Researcher: What surface does this nanobody cover on its target, a bacterial helix-hairpin-helix DNA-binding motif class 1 domain-containing protein?

Target: MKDEDEAYADAKGRTRWPGNEDLADKLKALGDYLIIGGYDESHAARYNQLAYRISRHPEPVRELHRDKRLREIDGVGDTIADIIGELIESGTCAKWKNWAENTPETVLEMRTIPGLGVKTIRALYREHGIDCLAALREALADGRLDGVKGLGPKTREAIRAAPRSQGAPPPDA

Starting nanobody: QVQLVETGGGLVQPGGSLRLSCTASGFTFLINDMTWYRQAPGKQRELVAVINFSRNKTNYTDSVRGRFTISRDNTKNMVYLQMNSLKPEDTAVYYCNVFFLSSWGQGTQVTVSS

Here is the predicted structure of the unmutated complex.
């Protein structure tokens, strides 16, 4: 296991940085959050492309930010540089909420369900008012999700089985 | 402002168990991966465990794999470390953190001694 500032070599011998991969995950989460909140999907898709480039960047992006060199990354202008900087320095992003019309951040809980795609989560939120994992479970149990597209039998079982916590729960002593 | 409060440490015999808790605030919990670090006297702080939010995956340093379990409660903004089969080598101050941030709480002392 590698710390965020500890480089490693991938299967093809290319240098990778865990901190870049972590930042890429955050940018992908922002893109998904924006889609769920009704932001334009073609604009939100740019965060997926950016996440891919950042995860594979040969230098640690934290150092690019420190040295004011973030714009060297293809697709990073002033706005995205500010977002990346805020994520690196504070673990949050103010533009996040504004662009998604103050969508509750709890919608991101539903991203943990295997087989539940971002467009289905958007429909659950915008068409059915489901804004968190607990509400999703309740709606499934109440039959309110009968006929919702994107919820096949495997996905429905994943929703029922989803643990209340991520990771293995501690065993009783 | 990021705040991390670790609790649950204590004195335990070899082979025993402890559960550490961390209350986290001041950042967007549901996009951030959470970690446990430890620092033994005279040693550098080392990464012990990580739990990814988005990938829903955990990873551990080799010396604790199979004995420690990291988990998170995303509705309470809490992170846990279940430590089983404890060894004297696990004696350290344990810190919760966000994967790439350098803001540290006071930690919680774990002492494994006969």
């Amino acid at each position: 296991m590698k710390d965020e500032d500890e480089a490693y070599a991938d299967a093809k011998g290319r240098t990778r940085w865990p901190g870049n991969e972590d930042l890429a995950d955050k940018l992908k989460a922002l893109g998904d959050y924006l889609i769920i909140g009704g932001y334009d999907e073609s604009h939100a898709a740019r965060y997926n492309q950016l996440a891919y480039r950042i995860s594979r960047h040969p230098e640690p992006v934290r150092e690019l930010h420190r040295d004011k060199r973030l714009r060297e990354i293809d697709g990073v202008g002033d706005t995205i540089a500010d977002i990346i900087g805020e994520l690196i320095e504070s673990g949050t992003c103010a533009k996040w909420k504004n662009w998604a019309e103050n969508t509750p951040e709890t919608v991101l809980e539903m991203r943990t369900i295997p087989g539940l795609g971002v467009k289905t989560i958007r429909a659950l939120y915008r068409e059915h008012g489901i804004d968190c994992l607990a509400a999703l479970r309740e709606a499934l149990a109440d039959g309110r999700l009968d006929g919702v597209k994107g919820l096949g039998p495997k996905t429905r079982e994943a929703i029922r089985a989803a643990p209340r916590s991520q990771g293995a729960p501690p065993p009783d002593a | 402002q990021v705040q991390l409060v670790e609790t649950g440490g204590g004195l335990v015999q070899p082979g025993g168990s402890l559960r550490l808790s961390c209350t986290a605030s001041g950042f967007t919990f549901l996009i951030n991966d959470m970690t446990w670090y430890r620092q033994a006297p005279g040693k550098q702080r080392e990464l012990v465990a990580v739990i990814n939010f988005s990938r829903n995956k955990t990873n551990y340093t080799d010396s604790v794999r199979g004995r420690f379990t990291i988990s998170r409660d995303n509705t309470k903004n809490m992170v846990y470390l279940q430590m089983n089969s404890l060894k004297p080598e696990d004696t350290a101050v344990y810190y919760c953190n966000v994967f790439f941030l350098s803001s540290w709480g006071q930690g919680t002392q774990v002492t494994v001694s006969s």

Modeller: It covers several helices and adjoining loops. The target offers acidic Asp3, Asp22 and Asp25, nonpolar Ala29, Trp96 and Leu108, and exposed backbone at Gly91. Numbering is sequential along each chain, not by an antibody scheme. All structures and binding effects here are computed, and none has been tested experimentally.

Researcher: The first trial mutates the nanobody's CDR1 with Thr28→Ile + Asp33→Tyr. What happens?

Modeller: It is predicted to bind far worse than the parent, the best design so far. Thr28 hydrogen-bonds to the target's Thr92, which the isoleucine side chain cannot do, while Asp33 sits near the like-charged target Asp22 and Asp25. The variant has no reliable placement, so neither mutation can be singled out.

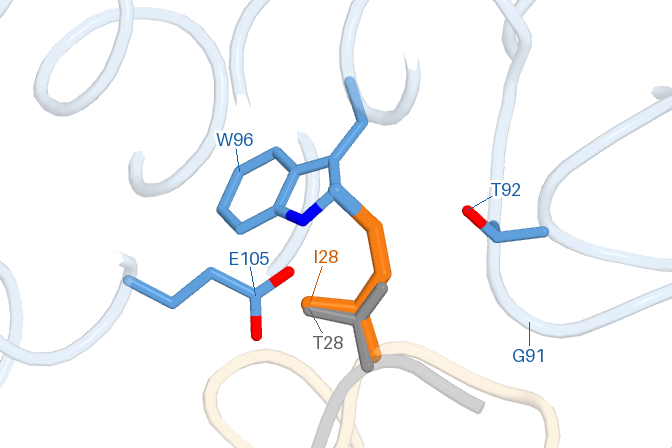
Thr28→Ile by target Gly91, Thr92, Trp96 and Glu105, with the old side chain gray, the new one orange and target residues blue. Dashes in these pictures mark polar contacts in a single prediction; the text goes by what most predictions agree on, which may be fewer bonds.

Researcher: And Phe27→Tyr + Phe53→Pro + Phe99→Pro, one in each CDR?

Modeller: That comes out far behind in the prediction, with no dependable binding arrangement. In the parent, Phe27 rests on target Gly91, Phe53 on Leu108, Thr112 and Gln166, and Phe99 on Asp3, Glu4, Pro18 and Asp22. The prolines remove broad rings and constrain the loops, either of which could hurt.

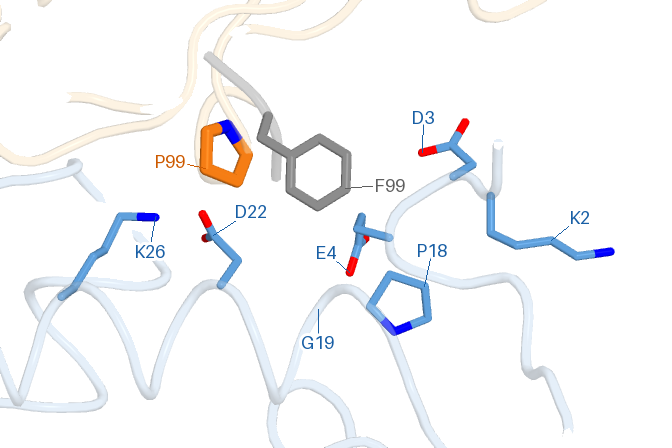
Phe99→Pro, overlaid on the parent's pose, near target Asp3, Glu4, Pro18 and Asp22.

Researcher: What about Phe53→Leu alone?

Modeller: It is computed to be strongly unfavorable, and the complex becomes uncertain. Leucine stays hydrophobic, but in this parent it apparently cannot replace the ring against target Leu108 and Thr112.

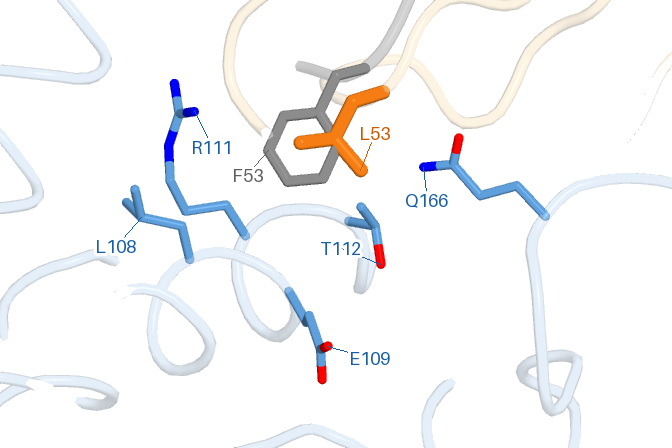
Phe53→Leu near target Leu108, Thr112 and Gln166.

Researcher: How does Phe100→Gly in CDR3 fare?

Modeller: It comes out ahead in the prediction and becomes the parent. The ring's packing on target Asp22, Arg62 and Ile88 goes, while the backbone hydrogen bond to Arg62 stays. Perhaps the ring fits this largely polar spot poorly, or glycine lets the loop relax.

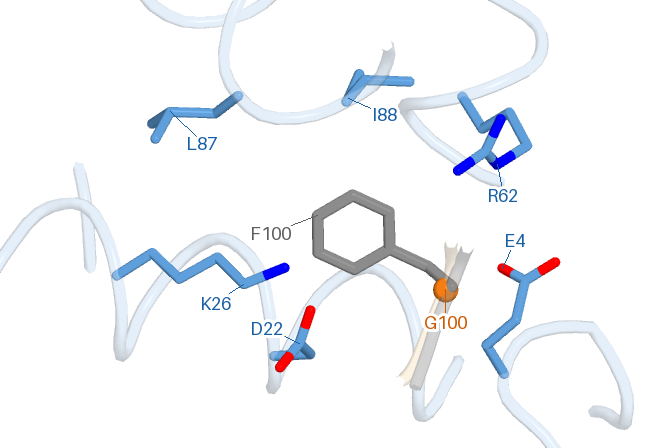
Phe100→Gly near target Asp22, Arg62 and Ile88.

Researcher: What does Thr28→Ala + Ser54→Pro + Phe99→Tyr do?

Modeller: It is much less likely to bind, by the model. The nanobody shifts, and position 28 loses its hydrogen bonds to target Gly91 and Thr92. In CDR2, Pro54 lies on target Asp25, whereas serine bonded to Arg111. Tyr99 leaves the phenylalanine's site and only grazes target Ser90.

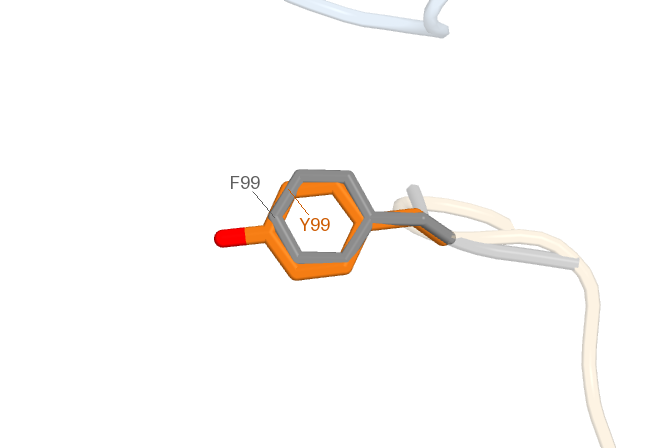
Phe99→Tyr, with parent and variant superimposed.

Researcher: And just Ser54→Pro + Phe99→Tyr?

Modeller: This too is predicted to bind far worse, with a similar shift. Pro54 meets target Asp25 and Ala29, Tyr99 is displaced, and even the retained Thr28 loses its hydrogen bonds. The previous loss therefore does not require Ala28.

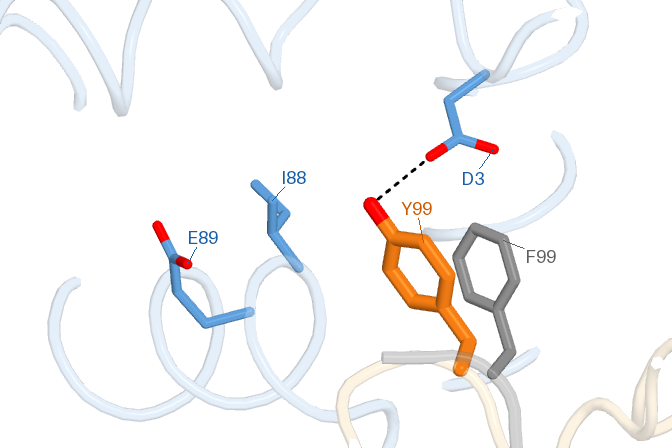
Phe99→Tyr, with the binders superimposed, and target Asp3, Ile88 and Glu89.

Researcher: What about Thr28→Ala + Asp33→Ser + Ser54→Pro?

Modeller: The combination is computed to be favorable, and all three carry forward. Ser33 hydrogen-bonds to target Asp22, replacing a likely repulsion. Ala28 gives up the hydroxyl bond but keeps the backbone bond to target Gly91, and packs against Thr92 and Trp96. Pro54 rests on target Arg111 and Thr112. Charge relief is a plausible explanation, though no variant isolates it.

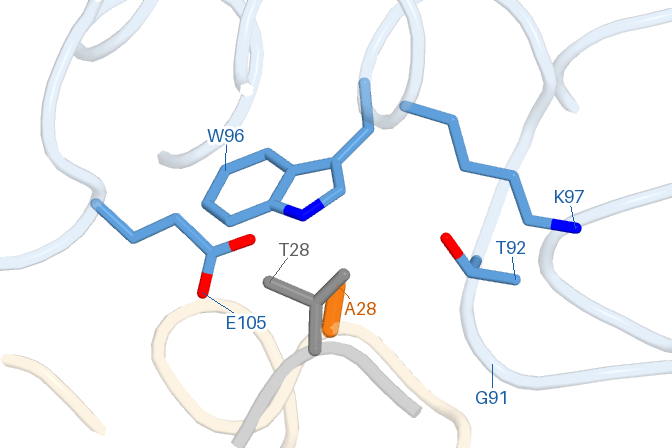
Thr28→Ala beside target Gly91, Thr92 and Trp96.

Researcher: How about Ala28→Tyr + Ile31→Trp in CDR1, with Leu101→Asn in CDR3?

Modeller: The prediction puts it far behind, without a trustworthy pose. The parent's Ala28 and Ile31 both touch target Trp96, so large rings may crowd that spot. Asparagine also makes position 101 polar, where leucine packs on target Glu89 and Ser90.

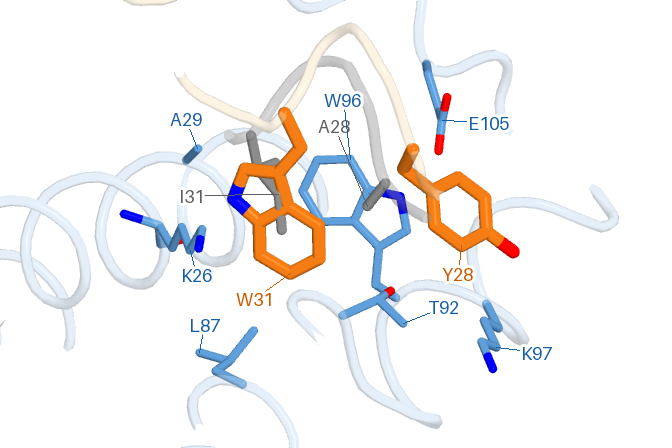
Ile31→Trp and Ala28→Tyr near target Ala29, Thr92 and Trp96.

Researcher: And Met34→Leu + Phe99→Tyr?

Modeller: It is predicted to bind worse. Position 34, in CDR1, has no lasting target contact either way. Tyr99 keeps the ring's packing and adds hydrogen bonds to the backbone of target Lys2 and Glu4, but the nanobody's Leu30 and Phe53 lose contact with target Leu108 and Thr112, respectively. Extra hydrogen bonds need not improve the whole interface.

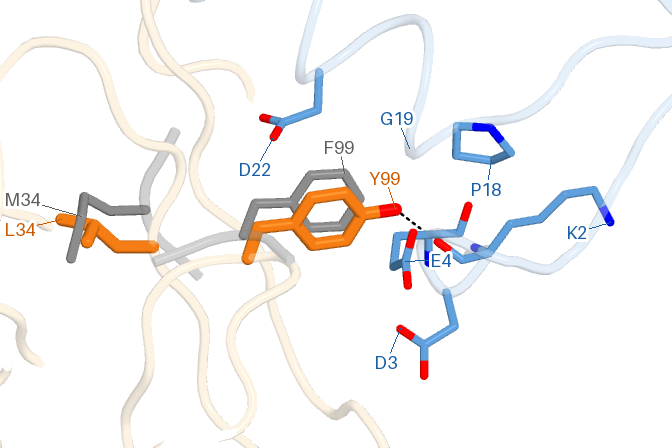
Phe99→Tyr and Met34→Leu, with target Lys2, Asp3, Glu4 and Pro18.

Researcher: What does Phe99→Pro do by itself?

Modeller: It makes the nanobody much less likely to bind, by the model. Proline only brushes target Glu4 and Lys26, and framework residues Tyr37 and Leu47 lose hold of target Asp3. The ring seems to help seat the target's N-terminal segment.

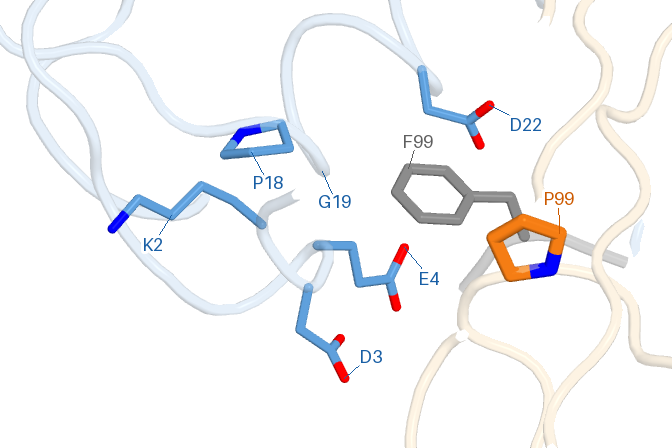
Phe99→Pro near target Asp3, Glu4, Pro18 and Asp22.

Researcher: And Ala28→Phe + Phe99→Ile + Gly100→Glu?

Modeller: That is computed to be highly unfavorable, and no convincing complex emerges. It adds bulk by target Trp96, removes the ring from target Pro18 and brings negative charge near target Asp22. Any of these could contribute.

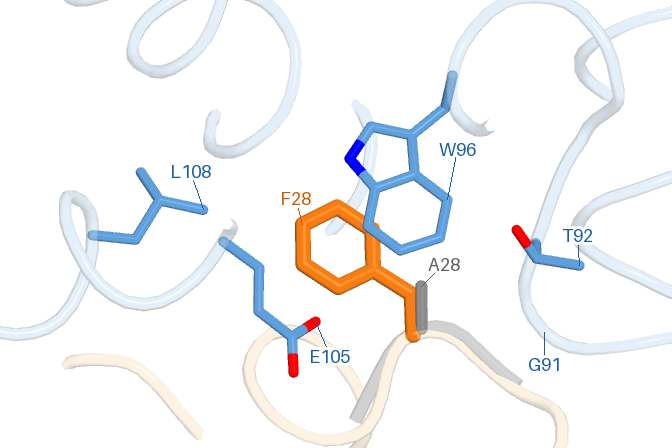
Ala28→Phe near target Gly91, Thr92 and Trp96.

Researcher: What happens with Phe27→His?

Modeller: It comes out behind in the prediction. Histidine contacts target Lys97 instead of Gly91, and neighboring Ala28 loses its backbone bond to Gly91. The less polar phenylalanine may hold CDR1 in position for that bond.

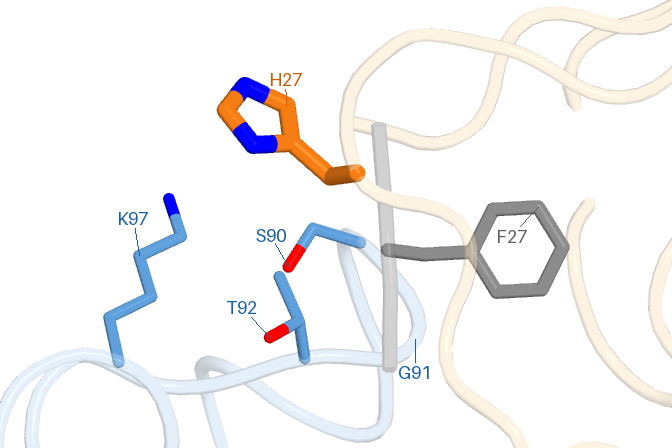
Phe27→His near target Gly91, Thr92 and Lys97.

Researcher: How does Met34→Leu + Phe53→Ile fare?

Modeller: The pair is predicted to bind better and becomes the parent. Neither new side chain touches the target consistently, so position 53 gives up its packing on target Leu108 and Thr112. Instead, the nanobody's Asn52 hydrogen-bonds to target Asp25, and Pro54 moves against that residue. CDR2 seems to settle differently, though neither mutation alone can be credited. The ring is dispensable here, despite the leucine result in an earlier parent.

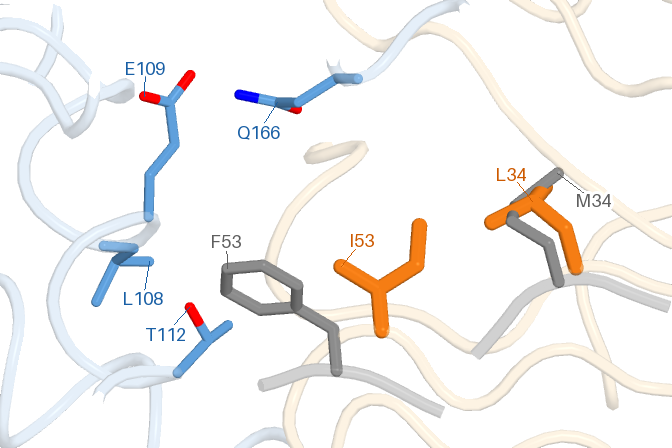
Phe53→Ile and Met34→Leu, with target Leu108, Glu109 and Thr112.

Researcher: What about Ile31→Phe + Gly100→Val?

Modeller: It falls far behind in the prediction. Phe31 adds target Lys26, Leu30 and Leu87 to isoleucine's contacts, and Val100 keeps the backbone bond to target Arg62. Yet the nanobody shifts and Asn52 loses its bond to target Asp25, suggesting that the added bulk is hard to accommodate.

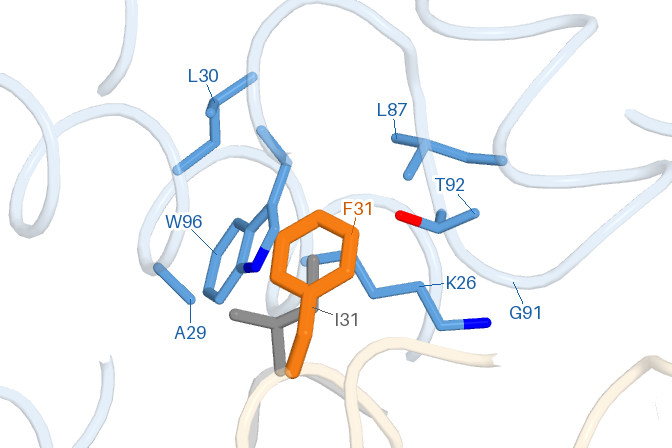
Ile31→Phe among target Lys26, Ala29, Leu30, Leu87 and Trp96.

Researcher: And Ala28→Leu + Leu101→Tyr?

Modeller: It is predicted to bind much worse. Leu28 keeps alanine's contacts and reaches target Glu105, while Tyr101 keeps target Glu89 but loses Ser90. The nanobody's Asn74 also loses a hydrogen bond to target Glu109. These modest changes do not readily explain so large a drop.

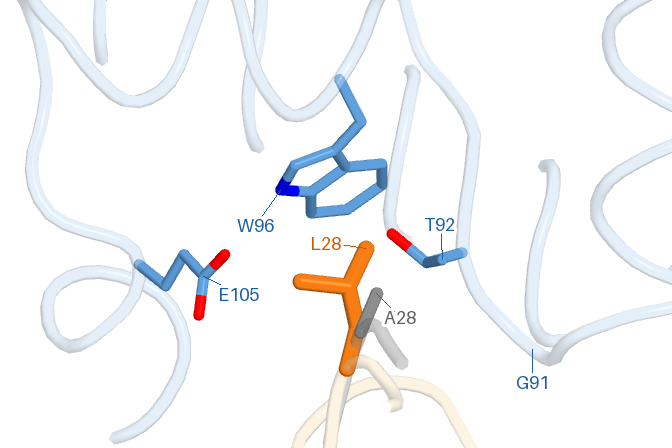
Ala28→Leu beside target Thr92, Trp96 and Glu105.

Researcher: What does Pro54→Glu + Arg55→His + Asn59→Val do in CDR2?

Modeller: It is computed to be very unfavorable, and the nanobody binds in a different pose. Glu54 loses proline's contacts, His55 loses arginine's salt bridge to target Asp25, and Val59 lies on target Asp5 and Pro18 instead of Met1. Making the loop more negative probably suits this acidic patch poorly.

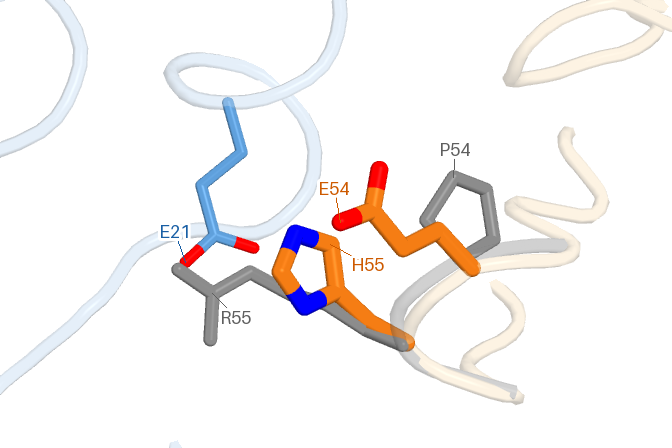
Pro54→Glu and Arg55→His, with the binders superimposed, and target Glu21.

Researcher: And Ile31→Tyr + Pro54→Arg?

Modeller: By the model, it is far less likely to bind. Tyr31 keeps target Trp96 but loses Ala29. Arg54 merely skims target Lys28, giving up proline's packing on Asp25 and Ala29 and its backbone bond to Arg111. Shape may matter more here than added positive charge.

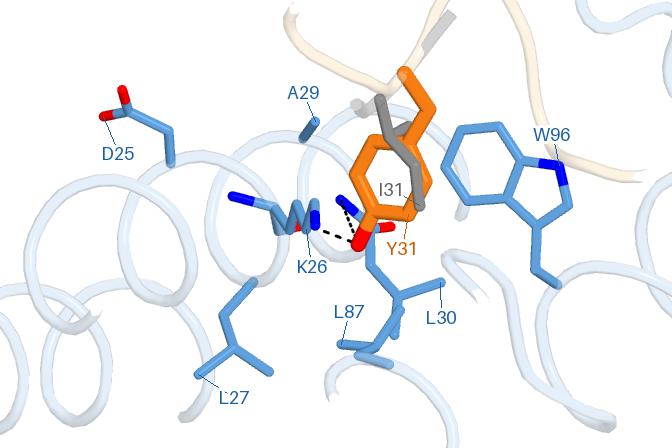
Ile31→Tyr near target Ala29, Leu87 and Trp96.

Researcher: What about Gly26→Phe + Ser33→Gly in CDR1, with Val50→Ala in CDR2?

Modeller: It comes out far behind in the prediction, with its placement unresolved. Gly26 lies at the edge of target Ser90 and Thr92, where a ring may not fit. The other mutations remove the hydroxyl that bonds to target Asp22 and trim the side chain resting on target Met1.

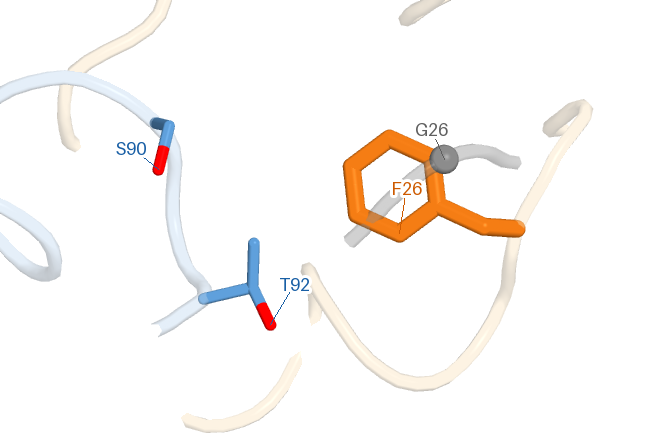
Gly26→Phe, overlaid on the parent's pose, near target Ser90 and Thr92.

Researcher: Which design is best overall?

Modeller: The one carrying Thr28→Ala + Asp33→Ser + Met34→Leu + Phe53→Ile + Ser54→Pro + Phe100→Gly. It is predicted to bind far better than the start, with a confidently modeled interface.

Final nanobody: QVQLVETGGGLVQPGGSLRLSCTASGFAFLINSLTWYRQAPGKQRELVAVINIPRNKTNYTDSVRGRFTISRDNTKNMVYLQMNSLKPEDTAVYYCNVFGLSSWGQGTQVTVSS

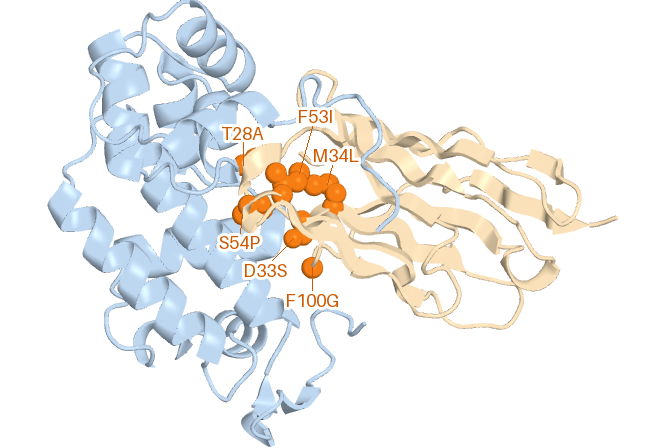
The final complex, with the target pale blue, the nanobody pale orange and side chains that differ from the start as orange spheres.

Researcher: What does this target want from a binder?

Modeller: The predictions favor neutral hydrogen bonders or a positive charge facing the target's Asp22 and Asp25, supplied by the nanobody's Ser33, Asn52 and Arg55, with compact Pro54 alongside. In CDR1, they favor Phe27 and a small Ala28 at target Gly91, aliphatic Leu30 and Ile31 against target Leu108 and Trp96, and Asn32 bonding to target Lys26. In CDR3, they favor a phenylalanine at 99, helping Tyr37 and Leu47 hold the target's N-terminus, then Gly100, whose backbone suffices to engage target Arg62.

They argue against proline at 99 and histidine at 27. Less firmly, since those mutations come in combinations, they discourage bulk at 28 and 31 and negative charge facing the target's acidic patch.